Designing a minibinder against the phosphatase PhoE

Target, the broad specificity phosphatase PhoE from Actinomycetes: MLVLVRHAMPVHGPEVPARDWVLSAEGRTAARELCARLPAGARLVASTEVKAIETIGAAITDRRFDEIERVEAYAGDFRTRRRAYVGGADHEDWERREDVVRRFADGVAEHVAAAGGRPVVIASHGMAMTLWLTATIGLADPAAFWEDLRFPDALVVGSGSVVRLG

Starting binder, 89 residues: SSLNMNKEEQKEYAEKLLEKYKDDGEKATDEFLAFLKKLVDSGKVTEQFILTFSSIFVKVFKKMLADQPEALEKAENRLNYFIAGEFGF

The two are predicted to dock like this:
Amino acid sequence: MLVLVRHAMPVHGPEVPARDWVLSAEGRTAARELCARLPAGARLVASTEVKAIETIGAAITDRRFDEIERVEAYAGDFRTRRRAYVGGADHEDWERREDVVRRFADGVAEHVAAAGGRPVVIASHGMAMTLWLTATIGLADPAAFWEDLRFPDALVVGSGSVVRLG
Amino acid sequence: SSLNMNKEEQKEYAEKLLEKYKDDGEKATDEFLAFLKKLVDSGKVTEQFILTFSSIFVKVFKKMLADQPEALEKAENRLNYFIAGEFGF
Repeated sequence: MLVLVRHAMPVHGPEVPARDWVLSAEGRTAARELCARLPAGARLVASTEVKAIETIGAAITDRRFDEIERVEAYAGDFRTRRRAYVGGADHEDWERREDVVRRFADGVAEHVAAAGGRPVVIASHGMAMTLWLTATIGLADPAAFWEDLRFPDALVVGSGSVVRLG
Repeated sequence: SSLNMNKEEQKEYAEKLLEKYKDDGEKATDEFLAFLKKLVDSGKVTEQFILTFSSIFVKVFKKMLADQPEALEKAENRLNYFIAGEFGF
């Protein structure tokens, strides 16, 4: 059993890099509620970003599950650019979508093997998860899927399917 | 032609808004979020600018409306959701 978790809501700020943002009080409550629904005895893995680690209390981290690397050099269309990216467009100064899929897939394969039949729970981020799911199971509308993700959200990945837990 | 508010102008905006709604921090937050949405939609501000302006608003809110801690907590949560929705964090 493979479960992907989008991290819970963090506290944002301009003085701390996004990777170091901690969970908000509301986010910690929602994370505890989500964790009560996760499979028992699972191998817990998170990206290296603090908000993902805190969401599931992971002892194992793997940068292959980090959010996509990007530079947002100018304003505007933040949401539109993200929609376009998960929907099939690469942007200058953003991590290539194929590179994201490759690193995520490598990480999944490694941790599934290491789990030896135990459930695997991976805490990651909206765009990275959407890209990997699109490549792996063929999401009909990746942009809509990405927009419908919650903070936090837990997704059970099956053969050719993805189902929200809870 | 680009909207270009430096940090002092951002602070002044927040102070005026919070004085206008000194008895109703939730209404001040409603107006601030509407303004942030306009700025994002304009295509003329950066992600860092929005993070900075939001932080300034919270700091000024804490100073000027110290008697409304529940409204502050709600404002922080609403700003977090706005930023997460716009940036996909």

The site combines a target loop running from Met9 to Pro14, nearby Trp21 and Phe151, and a stretch from Arg70 to Arg82. The binder meets it mainly with its third and fourth helices and its tail. All structures and binding effects described here are computed, not measured.

1. Q: What does Thr46Val/Ala84Ile do to the starting binder?

A: This design is predicted to bind more weakly. Binder loop position 46 only grazes the target with either side chain. In helix 4, Ile84 keeps alanine's contacts with target Met9 and Phe151 and reaches Pro10 and Trp21, but binder Asn80 loses Met9. The bulkier residue may crowd its neighbour, though the two changes cannot be separated.

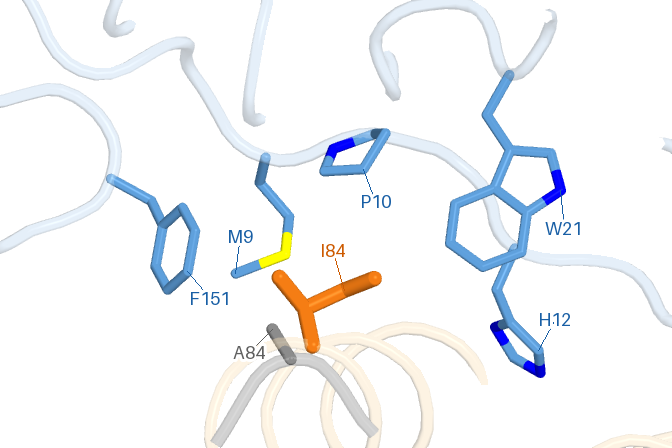
Ala84Ile near target Met9, Pro10, Trp21 and Phe151, with the old side chain gray, the new one orange and target residues blue. In every panel, a dashed line is a polar contact in that particular model; the discussion ignores those that don't recur across predictions.

2. Q: How does Gly43Asn/Tyr81Asn fare?

A: It is expected to be a much weaker binder, and it cannot be placed reliably on the target. In the parent sequence, loop residue Gly43 skims target Ala75 and Gly76, while Tyr81 in helix 4 rests on target Met9. Losing either glycine's flexibility or the aromatic packing could be responsible.

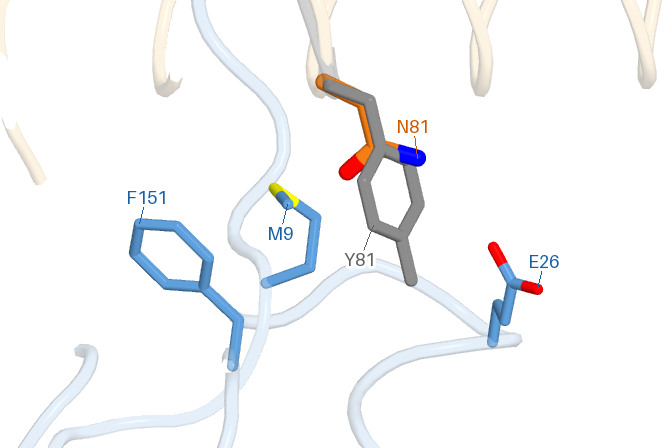
Tyr81Asn laid onto the earlier pose, with target Met9, Glu26 and Phe151.

3. Q: What happens with Gly85Asp?

A: The modelled interaction gets stronger. Gly85, in helix 4, offers only a backbone hydrogen bond to target Arg79. Aspartate forms a salt bridge with that arginine and a backbone hydrogen bond to target Arg82, so a negative charge seems to suit this positive patch. This design becomes the parent sequence.

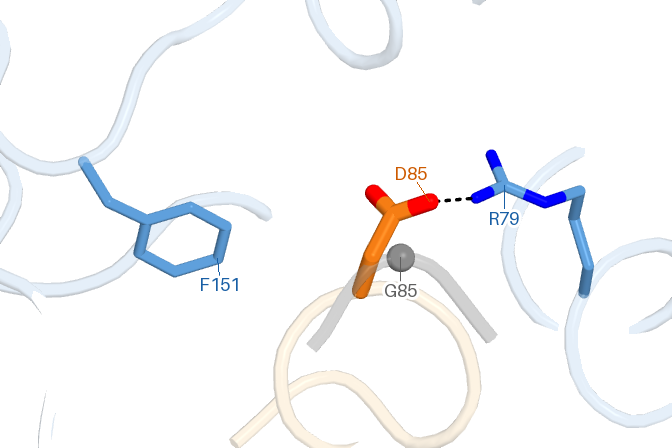
Gly85Asp with target Arg79 and Phe151.

4. Q: And Gln48Tyr, in helix 3?

A: The predicted effect is negative. Both side chains lie against target Pro14, but only glutamine hydrogen-bonds to its backbone, a bond the ring apparently cannot make up for. Binder Ser54 also loses its hydrogen bond to target His12, and binder Ile83 its contact with target Trp21.

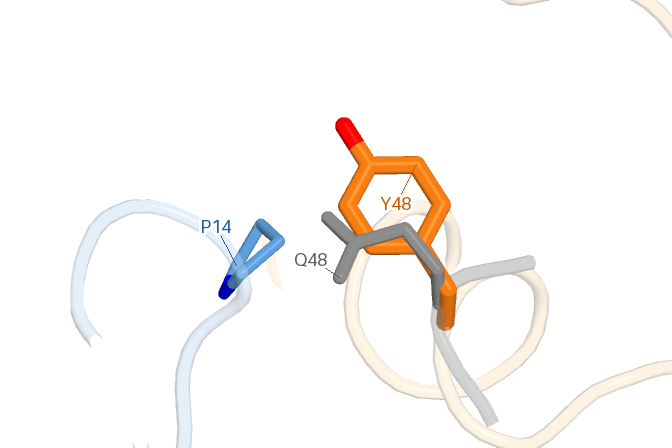
Gln48Tyr beside target Pro14.

5. Q: What follows from Val45Ala/Leu51Lys?

A: The design is predicted to bind far worse, with no dependable binding position. Binder loop residue Val45 has little contact to lose, whereas Leu51 in helix 3 nestles against target His12, Pro14 and Trp21. A charge among those rings is the likelier problem, although it is not tested alone.

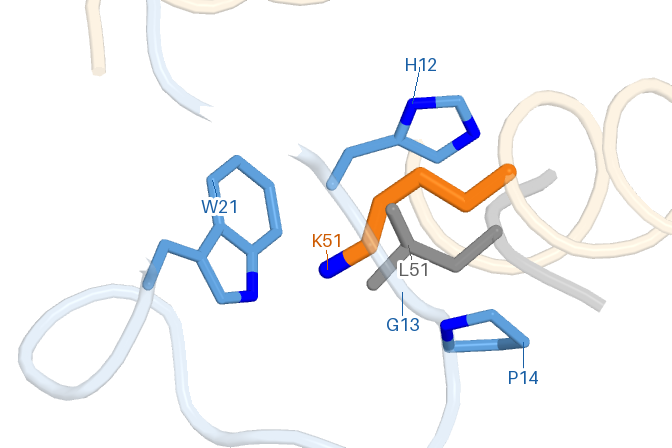
Leu51Lys with target His12, Gly13, Pro14 and Trp21.

6. Q: How does Thr46Tyr/Phe87Tyr compare?

A: This is expected to be a weaker binder. Binder position 46 trades target Tyr74 for Ala75. At the end of helix 4, Tyr87 still touches target Phe78, but its backbone bonds to Arg82 in place of Arg70. Binder Glu47 and Ile83 lose packing, which a new salt bridge from binder Lys59 to target Glu15 seemingly fails to offset.

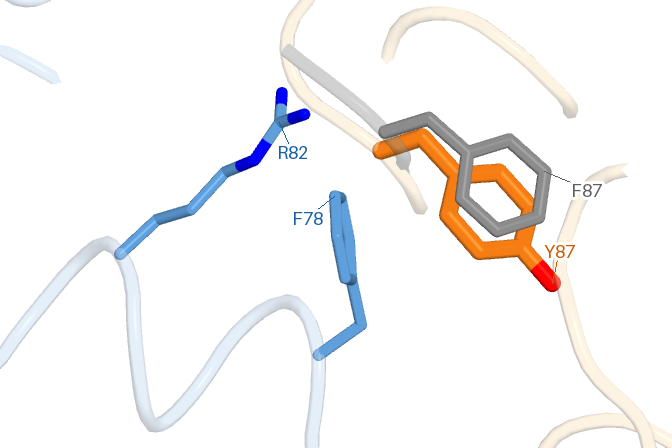
Phe87Tyr with target Phe78 and Arg82.

7. Q: What does Gly43Asp/Glu86Pro bring?

A: The modelled interaction gets much weaker, and the binder shifts on the target. Asp43 gains hydrogen bonds to target Asp77 and Thr80. In helix 4, however, Pro86 merely touches target Arg79, giving up glutamate's salt bridge there and its backbone bond to Arg82. Binder Asp85 loses its bridge too, though Asp41 gains one. Proline lacks an amide hydrogen and may distort the helix.

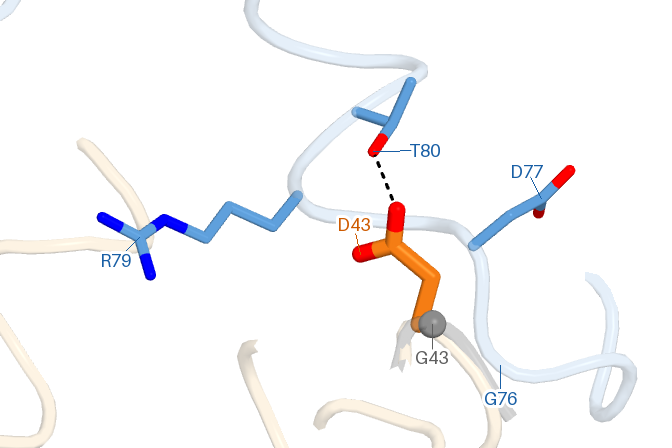
Gly43Asp, with the old binder laid onto the new pose, near target Gly76, Asp77, Arg79 and Thr80.

8. Q: What about Leu79Asn/Gly88Asn?

A: Predicted binding is about the same. Binder position 79, in helix 4, gives up only a glancing touch on target His12. In the tail, Asn88 exchanges glycine's backbone bond to target Arg70 for a hydrogen bond to Arg6 and packing on Trp146. Gains and losses appear to cancel, and the parent sequence stays.

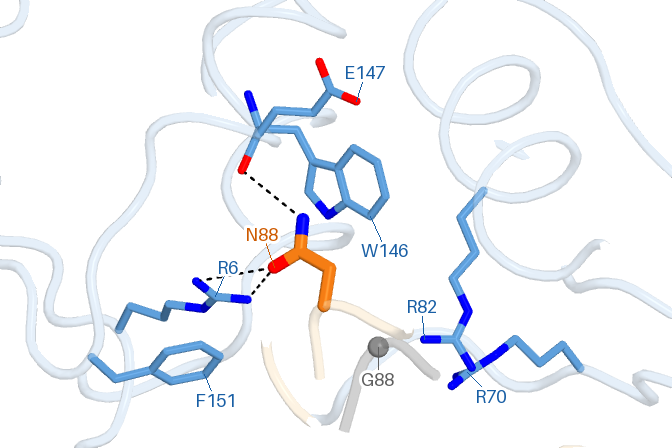
Gly88Asn with target Arg6, Arg70, Arg82 and Trp146.

9. Q: Where does Glu47Asn/Phe87Tyr lead?

A: The design is predicted to bind worse. Glu47, in helix 3, packs against target Phe78 and Glu72, despite sharing the latter's charge. Asparagine drops that packing and bonds to the target backbone at Glu72, Ala73 and Ala75. Tyr87 again loses the bond to target Arg70, and now Phe78 as well. Suspicion falls on this recurring change, though it is never isolated.

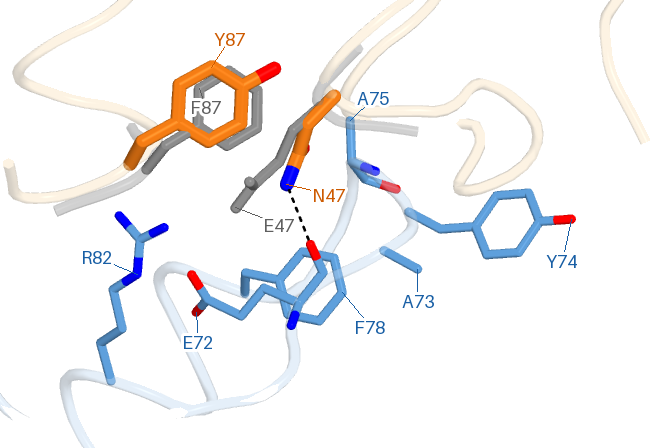
Glu47Asn/Phe87Tyr with target Glu72, Ala73, Ala75, Phe78 and Arg82.

10. Q: What is the effect of Asn80Val?

A: The predicted effect is strongly negative, and no credible complex emerges. Asn80, in helix 4, touches target Met9 and hydrogen-bonds to both the backbone and side chain of His12. Valine's side chain cannot make such bonds and is probably too short to compensate through packing.

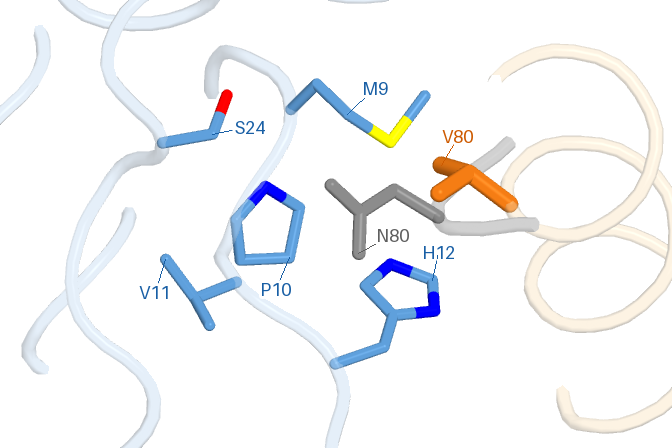
Asn80Val with target Met9, Pro10, Val11, His12 and Ser24.

11. Q: How does Glu86Tyr turn out?

A: It is predicted to bind more weakly. Glutamate's salt bridge to target Arg79 and backbone bond to Arg82 disappear, and tyrosine hardly reaches either residue. Binder Phe87 also loses its bond to target Arg70. Again, the arginine patch appears to prefer an acid.

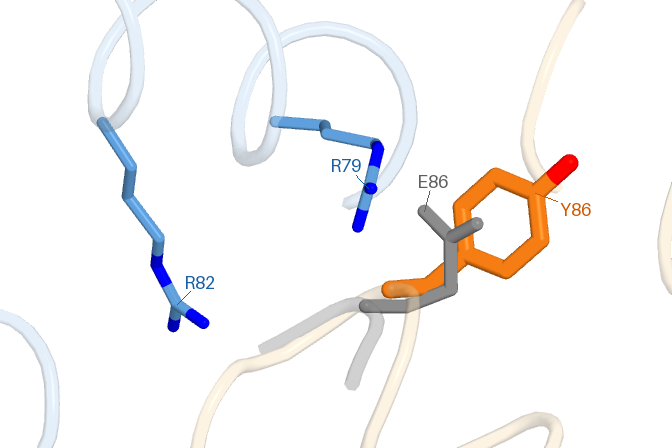
Glu86Tyr near target Arg79 and Arg82.

12. Q: What does Asn80Tyr/Ile83Leu do?

A: This design is predicted to bind more tightly and becomes the parent sequence. Tyr80 gives up asparagine's hydrogen bonds but spreads across target Met9, Val11, His12 and Ser24. One turn along the helix, Leu83 keeps target His12 and loses Trp21. Broad packing can plausibly replace the polar bonds, though the gain belongs to the pair.

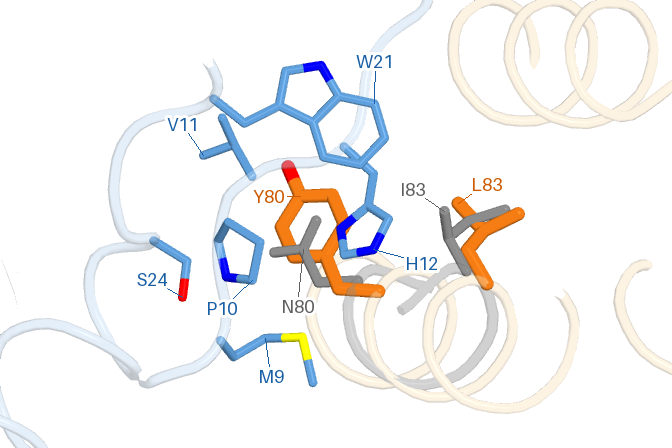
Asn80Tyr/Ile83Leu with target Met9, Val11, His12, Trp21 and Ser24.

13. Q: What comes of Ala14Val/Phe35Lys?

A: It is expected to be a far weaker binder. These positions, in binder helices 1 and 2, make no lasting target contact before or after. Binder Tyr80 loses target Val11, but the contacts hardly explain so large a drop. A disturbed binder fold is one possibility.

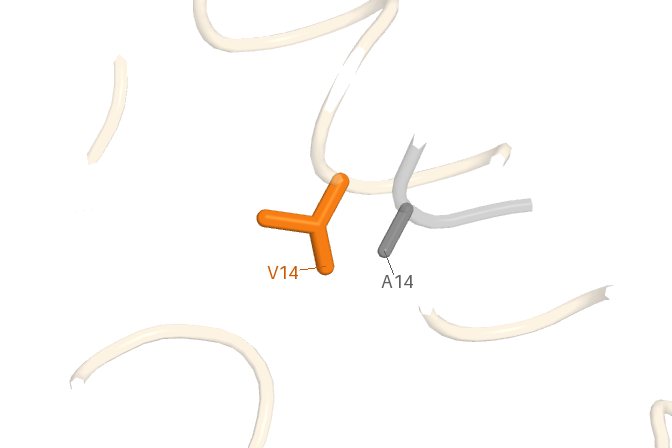
Ala14Val, with no target residue close enough to draw.

14. Q: And Tyr80Arg?

A: The modelled interaction gets weaker. Arginine still reaches target Met9, His12 and Ser24 but misses Val11, and binder Asn77 and Phe89 each lose some packing. A flat ring seems to cover this loop better than a flexible, charged chain.

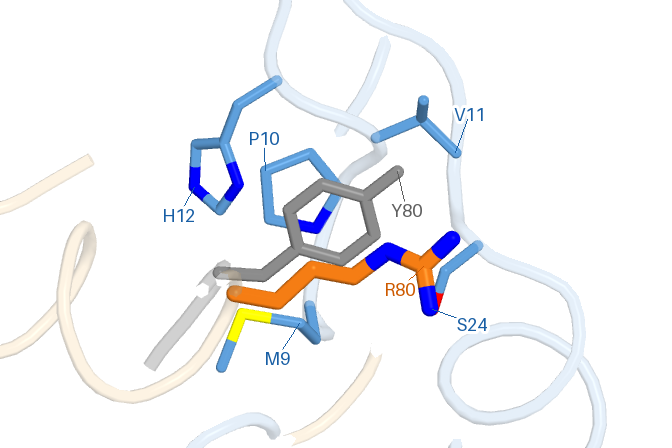
Tyr80Arg with target Met9, Val11, His12 and Ser24.

15. Q: How does Asn6Thr/Phe35Lys fare?

A: The design is predicted to bind much worse. Neither binder loop position 6 nor position 35 holds a target contact in either form. Phe35Lys has now accompanied two large losses, suggesting that phenylalanine supports the binder's own structure, although the partner changes may contribute.

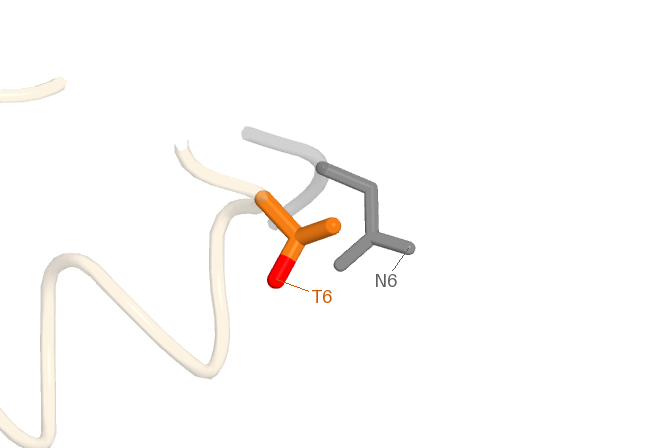
Asn6Thr, with no target residue within drawing range.

16. Q: What happens with Asn77Glu/Phe89Tyr?

A: The predicted effect is roughly neutral, so the parent sequence stays. In helix 4, Glu77 replaces a hydrogen bond to target Glu26 with a like-charge encounter. The terminal Tyr89 keeps target Ala18 and Trp21 but loses His12. New packing by binder Leu51 and Thr52 on the target loop may compensate.

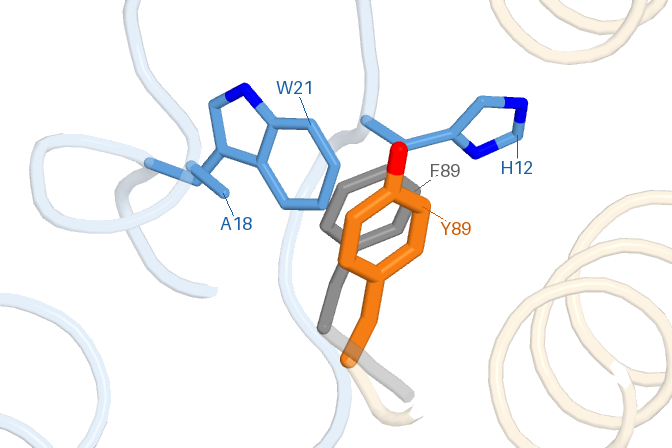
Phe89Tyr with target His12, Ala18 and Trp21.

17. Q: What does Glu47Gln/Leu72Phe produce?

A: This is expected to be a stronger binder, and both changes are kept. Gln47 loses packing on target Phe78 but turns the like-charge encounter with target Glu72 into a hydrogen bond. Binder Gln48 and Thr52 also settle onto target Pro14. Unlike asparagine, glutamine removes the charge while preserving reach, which may matter. Binder position 72, in helix 4, has no stable target contact either way, but could contribute indirectly.

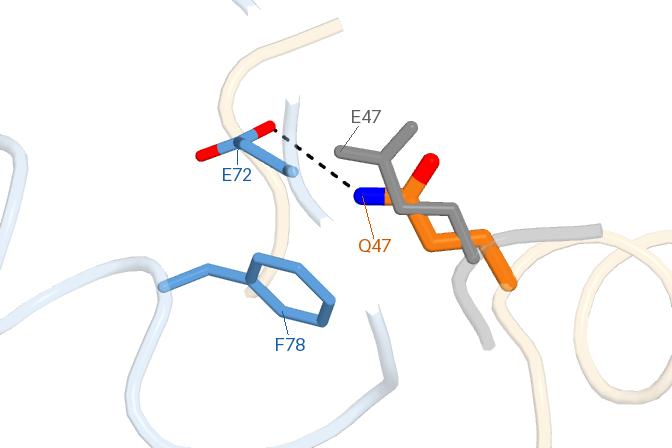
Glu47Gln with target Glu72 and Phe78.

Design 17 is the best overall and is predicted to bind far better than the start. It carries Glu47Gln/Leu72Phe/Asn80Tyr/Ile83Leu/Gly85Asp, and its interface is modelled with confidence.

Final binder: SSLNMNKEEQKEYAEKLLEKYKDDGEKATDEFLAFLKKLVDSGKVTQQFILTFSSIFVKVFKKMLADQPEAFEKAENRLYYFLADEFGF

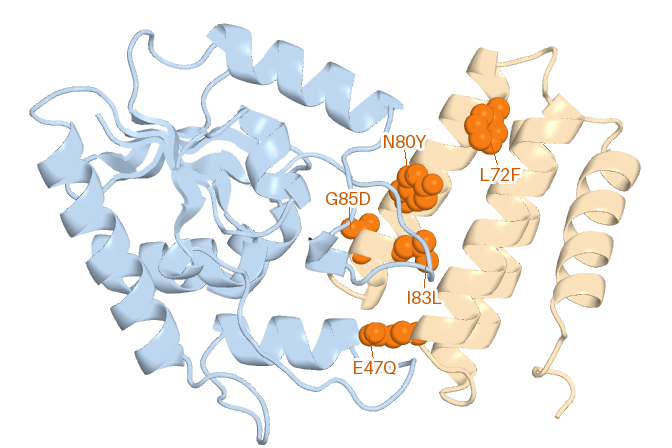
The final complex, with the target pale blue, the binder pale orange and side chains that differ from the start as orange spheres.

What does this target want? The predictions favor broad packing around its Met9–Pro14 loop, Trp21 and Phe151. On the binder, that means aromatic rings at 80, 81 and 89, leucine at 51 and 83, and a small residue at 84. They also favor glutamine at binder positions 47 and 48, bonding to target Glu72 and the Pro14 backbone. Acids are favored at binder 85 and 86, beside target Arg79 and Arg82, although the final model shows backbone bonds there rather than salt bridges.

The predictions argue against valine or arginine at binder position 80, and against tyrosine at 48 or 86. Paired changes add less certain warnings against lysine at 35 or 51, proline at 86, tyrosine at 87, and replacing Gly43.